# Reshaping a Minibinder Surface Against Metallopeptidase ImmA

The target is Metallopeptidase ImmA from Clostridia.

Target sequence: MINIHARVKHLIQKYGTRNPAKIIAYLGINLLYEDLGEETKGFYINLITNKYIVVNSNLDEDEIRIILAHELGHAMLHYHKSTCYLREYTLFPRGRTENEANKFAAELLIDEKELDEFLLLDNICVDQLACYYGVPKKLIEYKFNK

Starting minibinder sequence: MEDLTEEELIIIIKKYLAENVIGDPHIYFEIDLKNGTIKVENLTEERIQELKEVIEEYAKQKQ

The predicted pose of the binder on its target:
Amino acid sequence: MINIHARVKHLIQKYGTRNPAKIIAYLGINLLYEDLGEETKGFYINLITNKYIVVNSNLDEDEIRIILAHELGHAMLHYHKSTCYLREYTLFPRGRTENEANKFAAELLIDEKELDEFLLLDNICVDQLACYYGVPKKLIEYKFNK
Amino acid sequence: MEDLTEEELIIIIKKYLAENVIGDPHIYFEIDLKNGTIKVENLTEERIQELKEVIEEYAKQKQ
């Protein structure tokens, strides 16, 4: 069982940032912004010598930030081993690996210390938190629900 | 496939994805250009075969 909260916490402590683009750079992964058309949001390429995350330049900044956190989650949790998981996951339940990547993104992008401040203000709802962090309501739910 | 640069390969892949309406941002490629092996996750087998043919065609025409 993967403790994603602890892994993200150690990652933030190691690199001193929650910014996914900066963490990607520190890990030696090349981040490219390319026009990928209307449907594809991004992809990951391991070329053995170099690793690349390619994100669709047509997305706005909030969407790019979310996609990068999500793809970083895959890179840290799923792709760091070119193992049977990766070669067989066209047959694996994609919901599990996507839930883990979404949990990773939620842990990275939502600082719980800021949430403590919001709780002191009282009556903050999920919609207001989503707007504040610039993330979908689903990521707020991933942060606090198991 | 020895004749392809990493930059050329990325361009081929991005054009393929943009033209073929693939809406899965979690596509994972592991490509060893020296050994000519391609491993792709989150694409259908049909799409993987199409992509291999596009890459091979580009490599042939480059020389």
């Amino acid at each position: 069982m993967i403790n994603i909260h602890a892994r993200v916490k150690h990652l933030i402590q190691k690199y001193g940032t929650r910014n996914p683009a900066k963490i990607i750079a520190y890990l030696g992964i090349n981040l490219l912004y390319e026009d990928l058309g209307e449907e594809t949001k991004g992809f990951y390429i391991n070329l053995i010598t170099n690793k690349y995350i390619v994100v669709n330049s047509n997305l706005d900044e909030d969407e790019i930030r979310i996609i990068l956190a999500h793809e970083l989650g895959h890179a840290m949790l799923h792709y760091h081993k070119s193992t049977c998981y990766l070669r067989e996951y066209t047959l694996f339940p994609r919901g599990r690996t996507e839930n883990e990547a979404n949990k990773f993104a939620a842990e990275l992008l939502i600082d719980e210390k800021e949430l403590d401040e919001f709780l002191l203000l009282d009556n903050i709802c999920v919609d207001q938190l989503a707007c504040y962090y610039g993330v979908p309501k689903k990521l707020i739910e991933y942060k606090f629900n198991k | 496939m020895e004749d392809l640069t990493e930059e050329e390969l990325i361009i081929i892949i991005k054009k393929y994805l943009a033209e073929n309406v693939i809406g899965d941002p979690h596509i994972y490629f592991e490509i060893d250009l020296k050994n000519g092996t391609i491993k792709v996750e989150n694409l259908t087998e049909e799409r993987i075969q199409e992509l291999k043919e596009v890459i091979e065609e580009y490599a042939k025409q480059k020389q």

Every structure here was modelled, and every effect on binding was computed from the modelled interface rather than measured in an experiment.

## Trial 1: N42V

The first reference was the starting design. The change replaced Asn42, in a loop of the binder, with valine. Asn42 made only slight contact with the target's Arg94.

The change was predicted to leave binding about the same, and the reference was kept. The model gave no dependable placement for Val42. Because the asparagine had so little contact to lose, a near-neutral result is unsurprising.

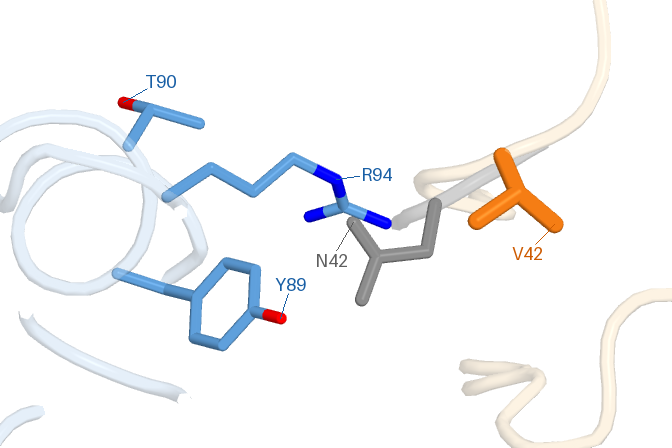
N42V beside the target's Tyr89, Thr90 and Arg94, with the old side chain in gray, the new one in orange and the target's residues in blue. Dashes in these pictures mark polar contacts in a single prediction; the discussion ignores those that don't recur across predictions.

## Trial 2: F29I

Phe29 lies in the binder's first strand. Its side chain packed against the target's Phe43 and Ile45, while its backbone hydrogen-bonded with the backbone of Tyr44 and Asn46. The change put isoleucine there.

Predicted binding hardly moved, so the reference stayed in place. Ile29 kept both backbone partners and the contact with Ile45, but no longer packed on Phe43. Nearby, the binder's Glu30 gained a hydrogen bond to Asn46. Isoleucine is also bulky and hydrophobic, which probably let it stand in for the aromatic ring.

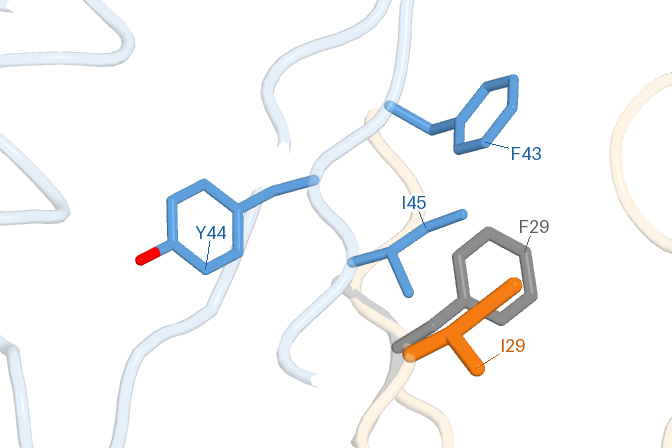
F29I at the target's Phe43, Tyr44 and Ile45.

## Trial 3: I22P

Ile22 sits in the loop after the binder's first helix, where it brushed against the target's Glu39 and Thr40. The change made it proline.

This was predicted to impair binding, and the reference was not replaced. Pro22 could not be placed with confidence. The slight contacts of the old residue do not explain the loss. One possibility is that proline, which restricts the backbone, disturbed the loop itself.

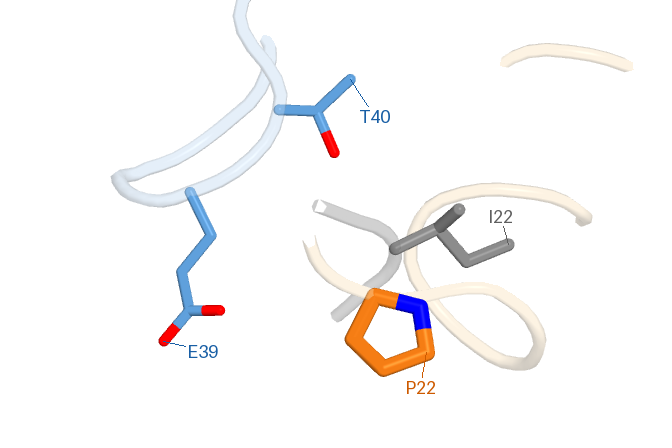
I22P near the target's Glu39 and Thr40.

## Trial 4: K14F

Lys14, on the binder's first helix, packed against the target's Glu34, Leu36 and Phe43 and formed a salt bridge with Glu34. The change swapped it for phenylalanine.

Binding was predicted to be worse, and the design went no further. The model did not settle on a trustworthy position for Phe14. Phenylalanine could in principle suit Leu36 and Phe43, but it has no positive charge to pair with Glu34, which may account for the result.

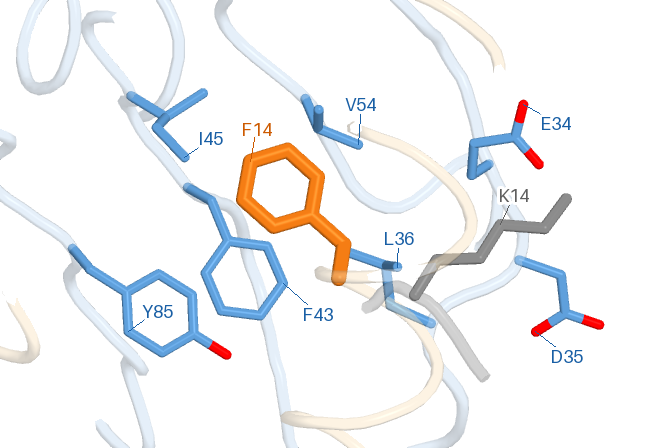
K14F among target residues including Glu34, Leu36 and Phe43.

## Trial 5: E30L

Glu30, in the binder's first strand, packed against the target's Asn46. The change replaced this charged residue with leucine.

It was predicted to improve binding by a large margin, and the E30L design became the new reference. Leu30 still touched Asn46 and also reached the target's Leu86. The likely gain is hydrophobic: leucine can pack against Leu86 without burying a charge.

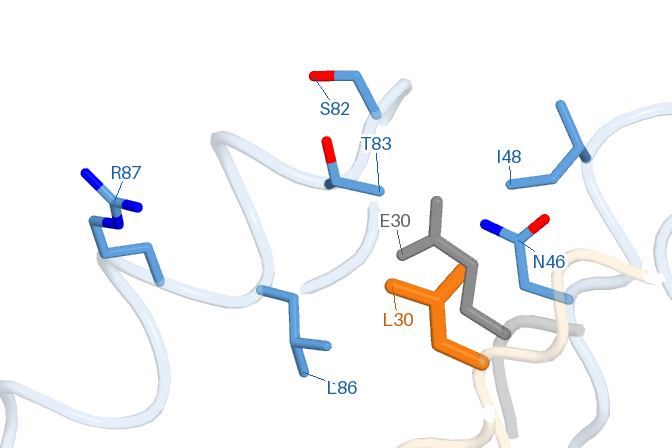
E30L near target residues including Asn46 and Leu86.

## Trial 6: H26F

His26 begins the binder's first strand. In the reference it packed on the target's His70 and hydrogen-bonded to His70 and Glu71. The change introduced phenylalanine.

The prediction was a large loss of binding, so the reference stood. No reliable pose emerged for Phe26. Phenylalanine keeps an aromatic ring but cannot form the side-chain hydrogen bonds that histidine made, and this loss of polarity probably mattered beside Glu71.

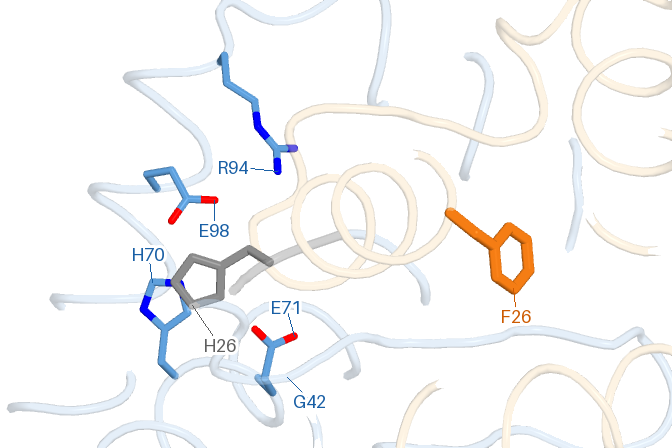
H26F laid onto the reference's pose, near the target's His70, Glu71 and Glu98.

## Trial 7: E6N

Glu6, near the start of the binder's first helix, packed against the target's Leu47 and Asn50. It also hydrogen-bonded to Thr49, Asn50 and Tyr52. The change was to asparagine, which is polar but shorter and uncharged.

Binding was predicted to be far worse, and the change was dropped. Asn6 had no well-defined position in the model. Its shorter side chain may not reach the partners that glutamate held.

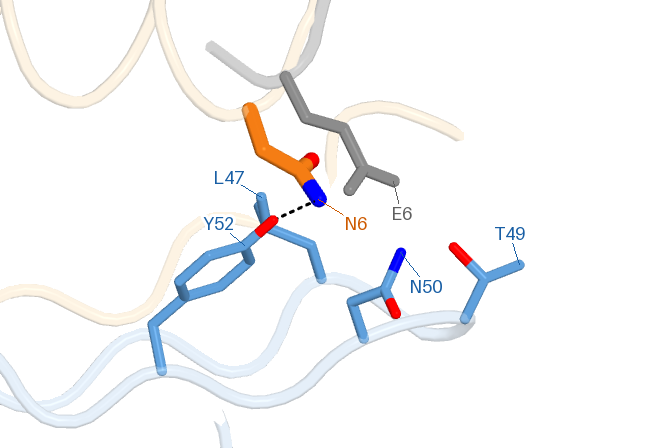
E6N beside the target's Leu47, Thr49, Asn50 and Tyr52.

## Trial 8: L30N + I31F

Two neighbors in the binder's first strand changed together. Leu30 packed on the target's Asn46 and Leu86. Ile31 packed on Leu47, and its backbone paired with that of Asn46. They became asparagine and phenylalanine.

The pair was predicted to impair binding severely, leaving the reference unchanged. Asn30 kept Asn46 but lost Leu86, whereas Phe31 retained all of Ile31's contacts. Elsewhere, the binder's Ile13 gained Ile45 and its Ala18 lost Leu36. Putting a polar side chain where leucine met Leu86 is a plausible cause, though the trial cannot separate the two changes.

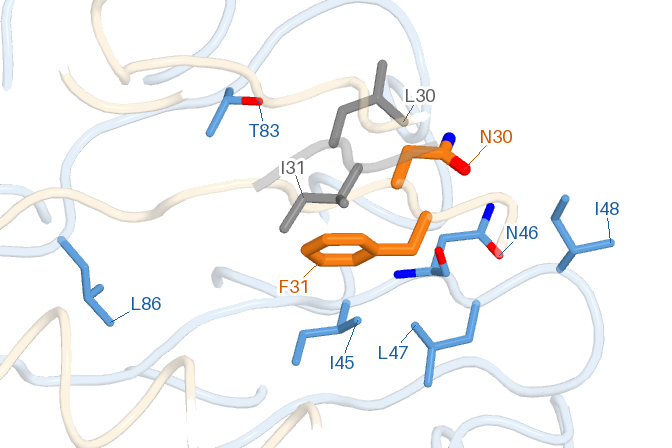
L30N + I31F near target residues including Asn46, Leu47 and Leu86.

## Trial 9: Y28R + N42V

Tyr28, in the binder's first strand, packed against the target's Tyr44, Asn46, Tyr79 and Leu86. Asn42, in its loop, now hydrogen-bonded to Arg94. The changes gave arginine at 28 and valine at 42.

Together they were predicted to weaken binding greatly, and neither was carried forward. The model supplied no firm placement for either new side chain. Arginine lacks tyrosine's aromatic ring, and valine cannot make asparagine's side-chain hydrogen bond. N42V alone had mattered little in the starting design, but that does not settle its share here.

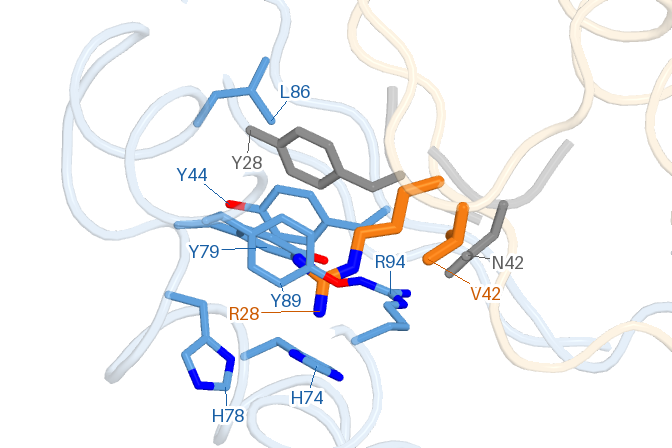
Y28R + N42V laid onto the reference's pose, with target residues including Tyr44, Tyr79, Leu86 and Arg94.

## Trial 10: D24S + L30Y

Asp24, in the loop before the binder's first strand, had no lasting contact with the target in the reference. Leu30 packed on Asn46 and Leu86. The changes were to serine and tyrosine.

The pair was predicted to improve binding greatly and became the new reference. Tyr30 kept both of leucine's contacts and added Tyr85, while Ser24 only grazed Thr40. The binder also shifted: Glu6 gained Tyr52, Ile10 gained Phe43 and Ile13 gained Ile45, while Lys14 and Ala18 lost Leu36 and His26 lost its hydrogen bond to His70. Tyrosine's larger aromatic surface may have helped, but the effect of D24S was not isolated.

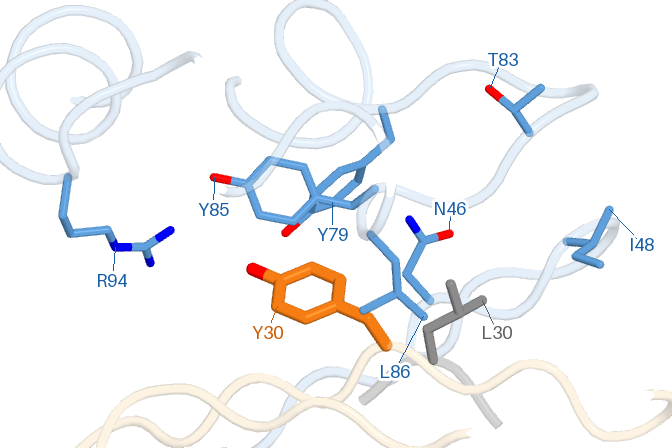
L30Y near target residues including Asn46, Tyr85 and Leu86.

## Trial 11: K14A + I48T

Lys14 now packed on the target's Glu34 and Phe43 and kept its salt bridge with Glu34. Ile48, on the binder's second helix, had no steady target contact. They were changed to alanine and threonine.

A large loss of binding was predicted, so the reference held. Ala14 still touched Phe43, but its contact and salt bridge with Glu34 were gone. Thr48 made no steady contact, and the binder adopted a different pose. Loss of the lysine's charge is a reasonable suspect, although I48T could have contributed.

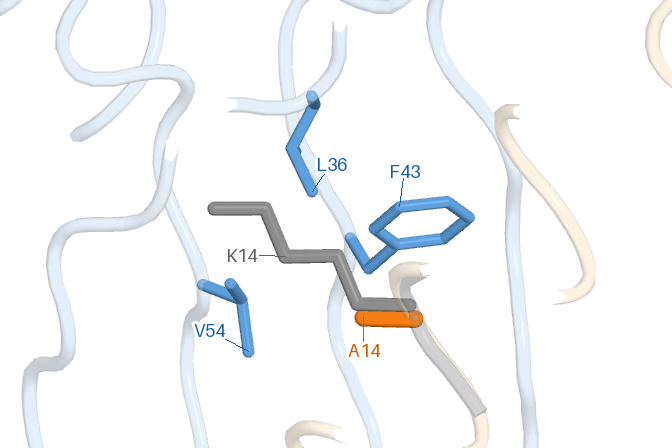
K14A near the target's Leu36, Phe43 and Val54, with the old binder laid onto the new pose.

## Trial 12: V21A

Val21, in the loop after the binder's first helix, made marginal contact with the target's Glu39. The change trimmed it to alanine.

Binding was predicted to be worse, and valine was retained. Ala21 actually packed on Glu39, so the local contact does not explain the loss. Along the helix, Lys14 gained Leu36, and Leu17 gained packing and a backbone hydrogen bond to Thr40. In exchange, Glu6 lost Tyr52, Ile10 lost Phe43 and Ile13 lost Ile45. That lost packing may have outweighed the gains.

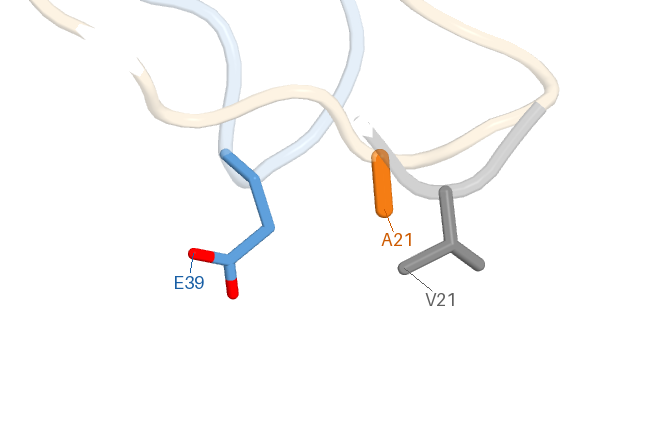
V21A beside the target's Glu39.

## Trial 13: Y28R

In this reference, Tyr28 packed against the target's Tyr44, Glu71 and His74 and hydrogen-bonded to Glu71. The change tested arginine here on its own.

It was predicted to impair binding by a wide margin and was not adopted. Arg28 still packed on Tyr44 and His74 and formed a salt bridge with Glu71. The helix lost the same three contacts as in trial 12 and gained the same ones at Lys14 and Leu17. The new salt bridge evidently did not compensate in the model, perhaps because tyrosine's aromatic surface was gone.

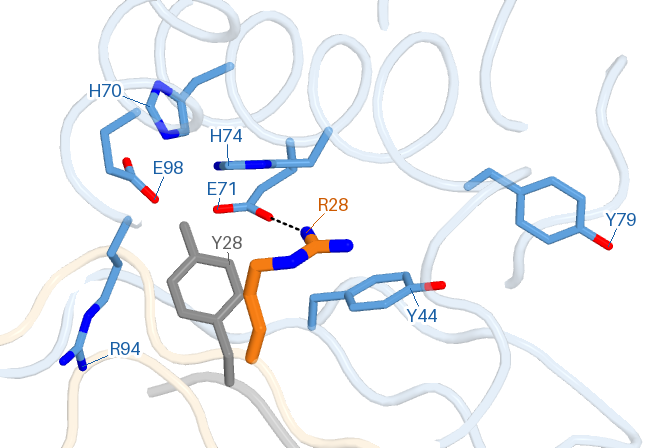
Y28R near target residues including Tyr44, Glu71 and His74.

## Trial 14: F29T

Phe29 still packed on the target's Phe43 and Ile45, with its backbone paired to Tyr44 and Asn46. The change was to threonine.

The predicted effect was a severe loss of binding, and the reference remained. Thr29's position could not be modelled confidently. Threonine is smaller and more polar than phenylalanine or the isoleucine of trial 2, so it probably fills this hydrophobic site poorly.

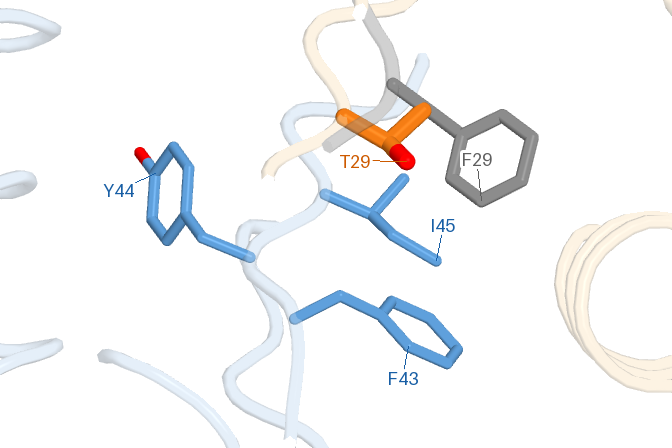
F29T at the target's Phe43, Tyr44 and Ile45.

## Trial 15: L9F + H26E

Leu9, on the binder's first helix, only skimmed the target's Leu47. His26 packed against Lys41, Tyr44 and Ile67 and hydrogen-bonded to Tyr44. The changes were to phenylalanine and glutamate.

Much weaker binding was predicted, and both changes were set aside. Phe9 made no steady contact, Glu26 lay close to the target's Glu71, and the binder's Ile10 lost Phe43. Repulsion between the two negative charges is a likely contributor, but the share due to L9F is unknown.

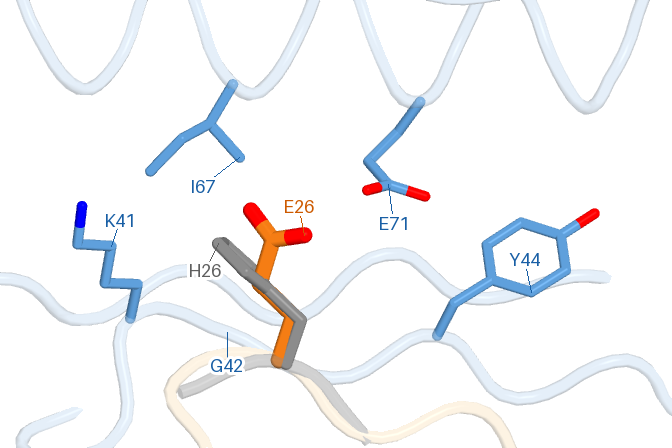
H26E near target residues including Lys41, Tyr44 and Glu71.

## Trial 16: I13Q + K14P

These neighbors sit on the binder's first helix. Ile13 packed on the target's Phe43 and Ile45; Lys14 packed on Glu34 and Phe43 and held the salt bridge with Glu34. They became glutamine and proline.

The double change was predicted to impair binding badly, and the reference was left as it was. Neither new residue had a convincing modelled position. Glutamine is a poorer match for a hydrophobic contact, and proline both removes the charge and tends to disrupt helices. Their separate effects remain unresolved.

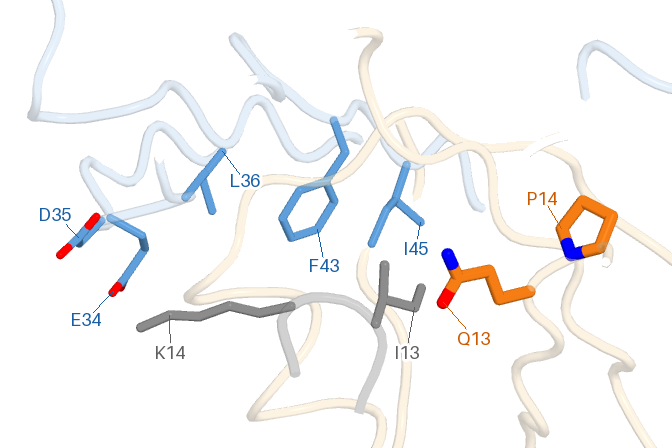
I13Q + K14P laid onto the reference's pose, near target residues including Glu34, Phe43 and Ile45.

## The final design

The overall best was the design from trial 10, with Ser24 and Tyr30 in place of the original Asp24 and Glu30. It was predicted to bind far better than the starting design.

Final minibinder sequence: MEDLTEEELIIIIKKYLAENVIGSPHIYFYIDLKNGTIKVENLTEERIQELKEVIEEYAKQKQ

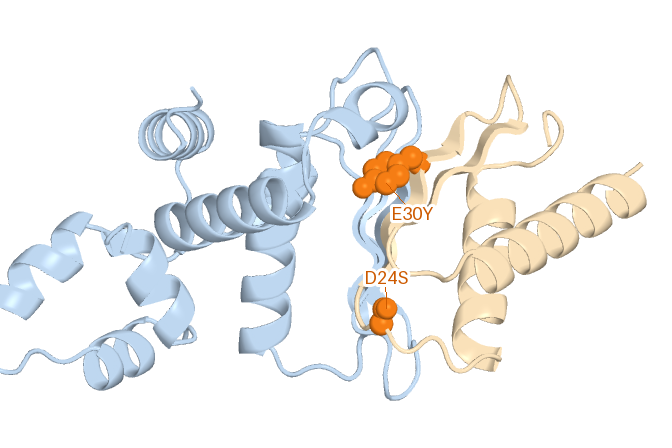
The whole final complex, with the target in pale blue, the binder in pale orange and the side chains that differ from the start as orange spheres.

## What this target wants from a binder

The predictions favor a first strand that offers hydrophobic and aromatic side chains while pairing its backbone with the target's strand around Tyr44 and Asn46. Position 30 should pack on Leu86: leucine was favored over glutamate, and tyrosine, tested alongside D24S, also reached Tyr85. Position 29 wants hydrophobic bulk against Ile45, with threonine a poor substitute. Position 28 favors tyrosine over arginine, even when arginine can pair with Glu71.

At position 26, histidine is preferred. Phenylalanine lacks its hydrogen bonds, and glutamate, tested only with L9F, brings negative charge close to Glu71.

On the first helix, the predictions favor a long, acidic glutamate at position 6, near Asn50 and Tyr52, and a positively charged lysine at position 14, facing Glu34. Every replacement of that lysine scored worse, though only phenylalanine was tested alone. Isoleucine at position 13 suits Phe43 and Ile45, but its replacement was never isolated.

In the loop after that helix, valine at 21 and isoleucine at 22 are best left alone, even though their direct contacts are slight. What to avoid, then, is lost charge opposite Glu34, added negative charge near Glu71, and small or polar side chains where the strand meets hydrophobic surface.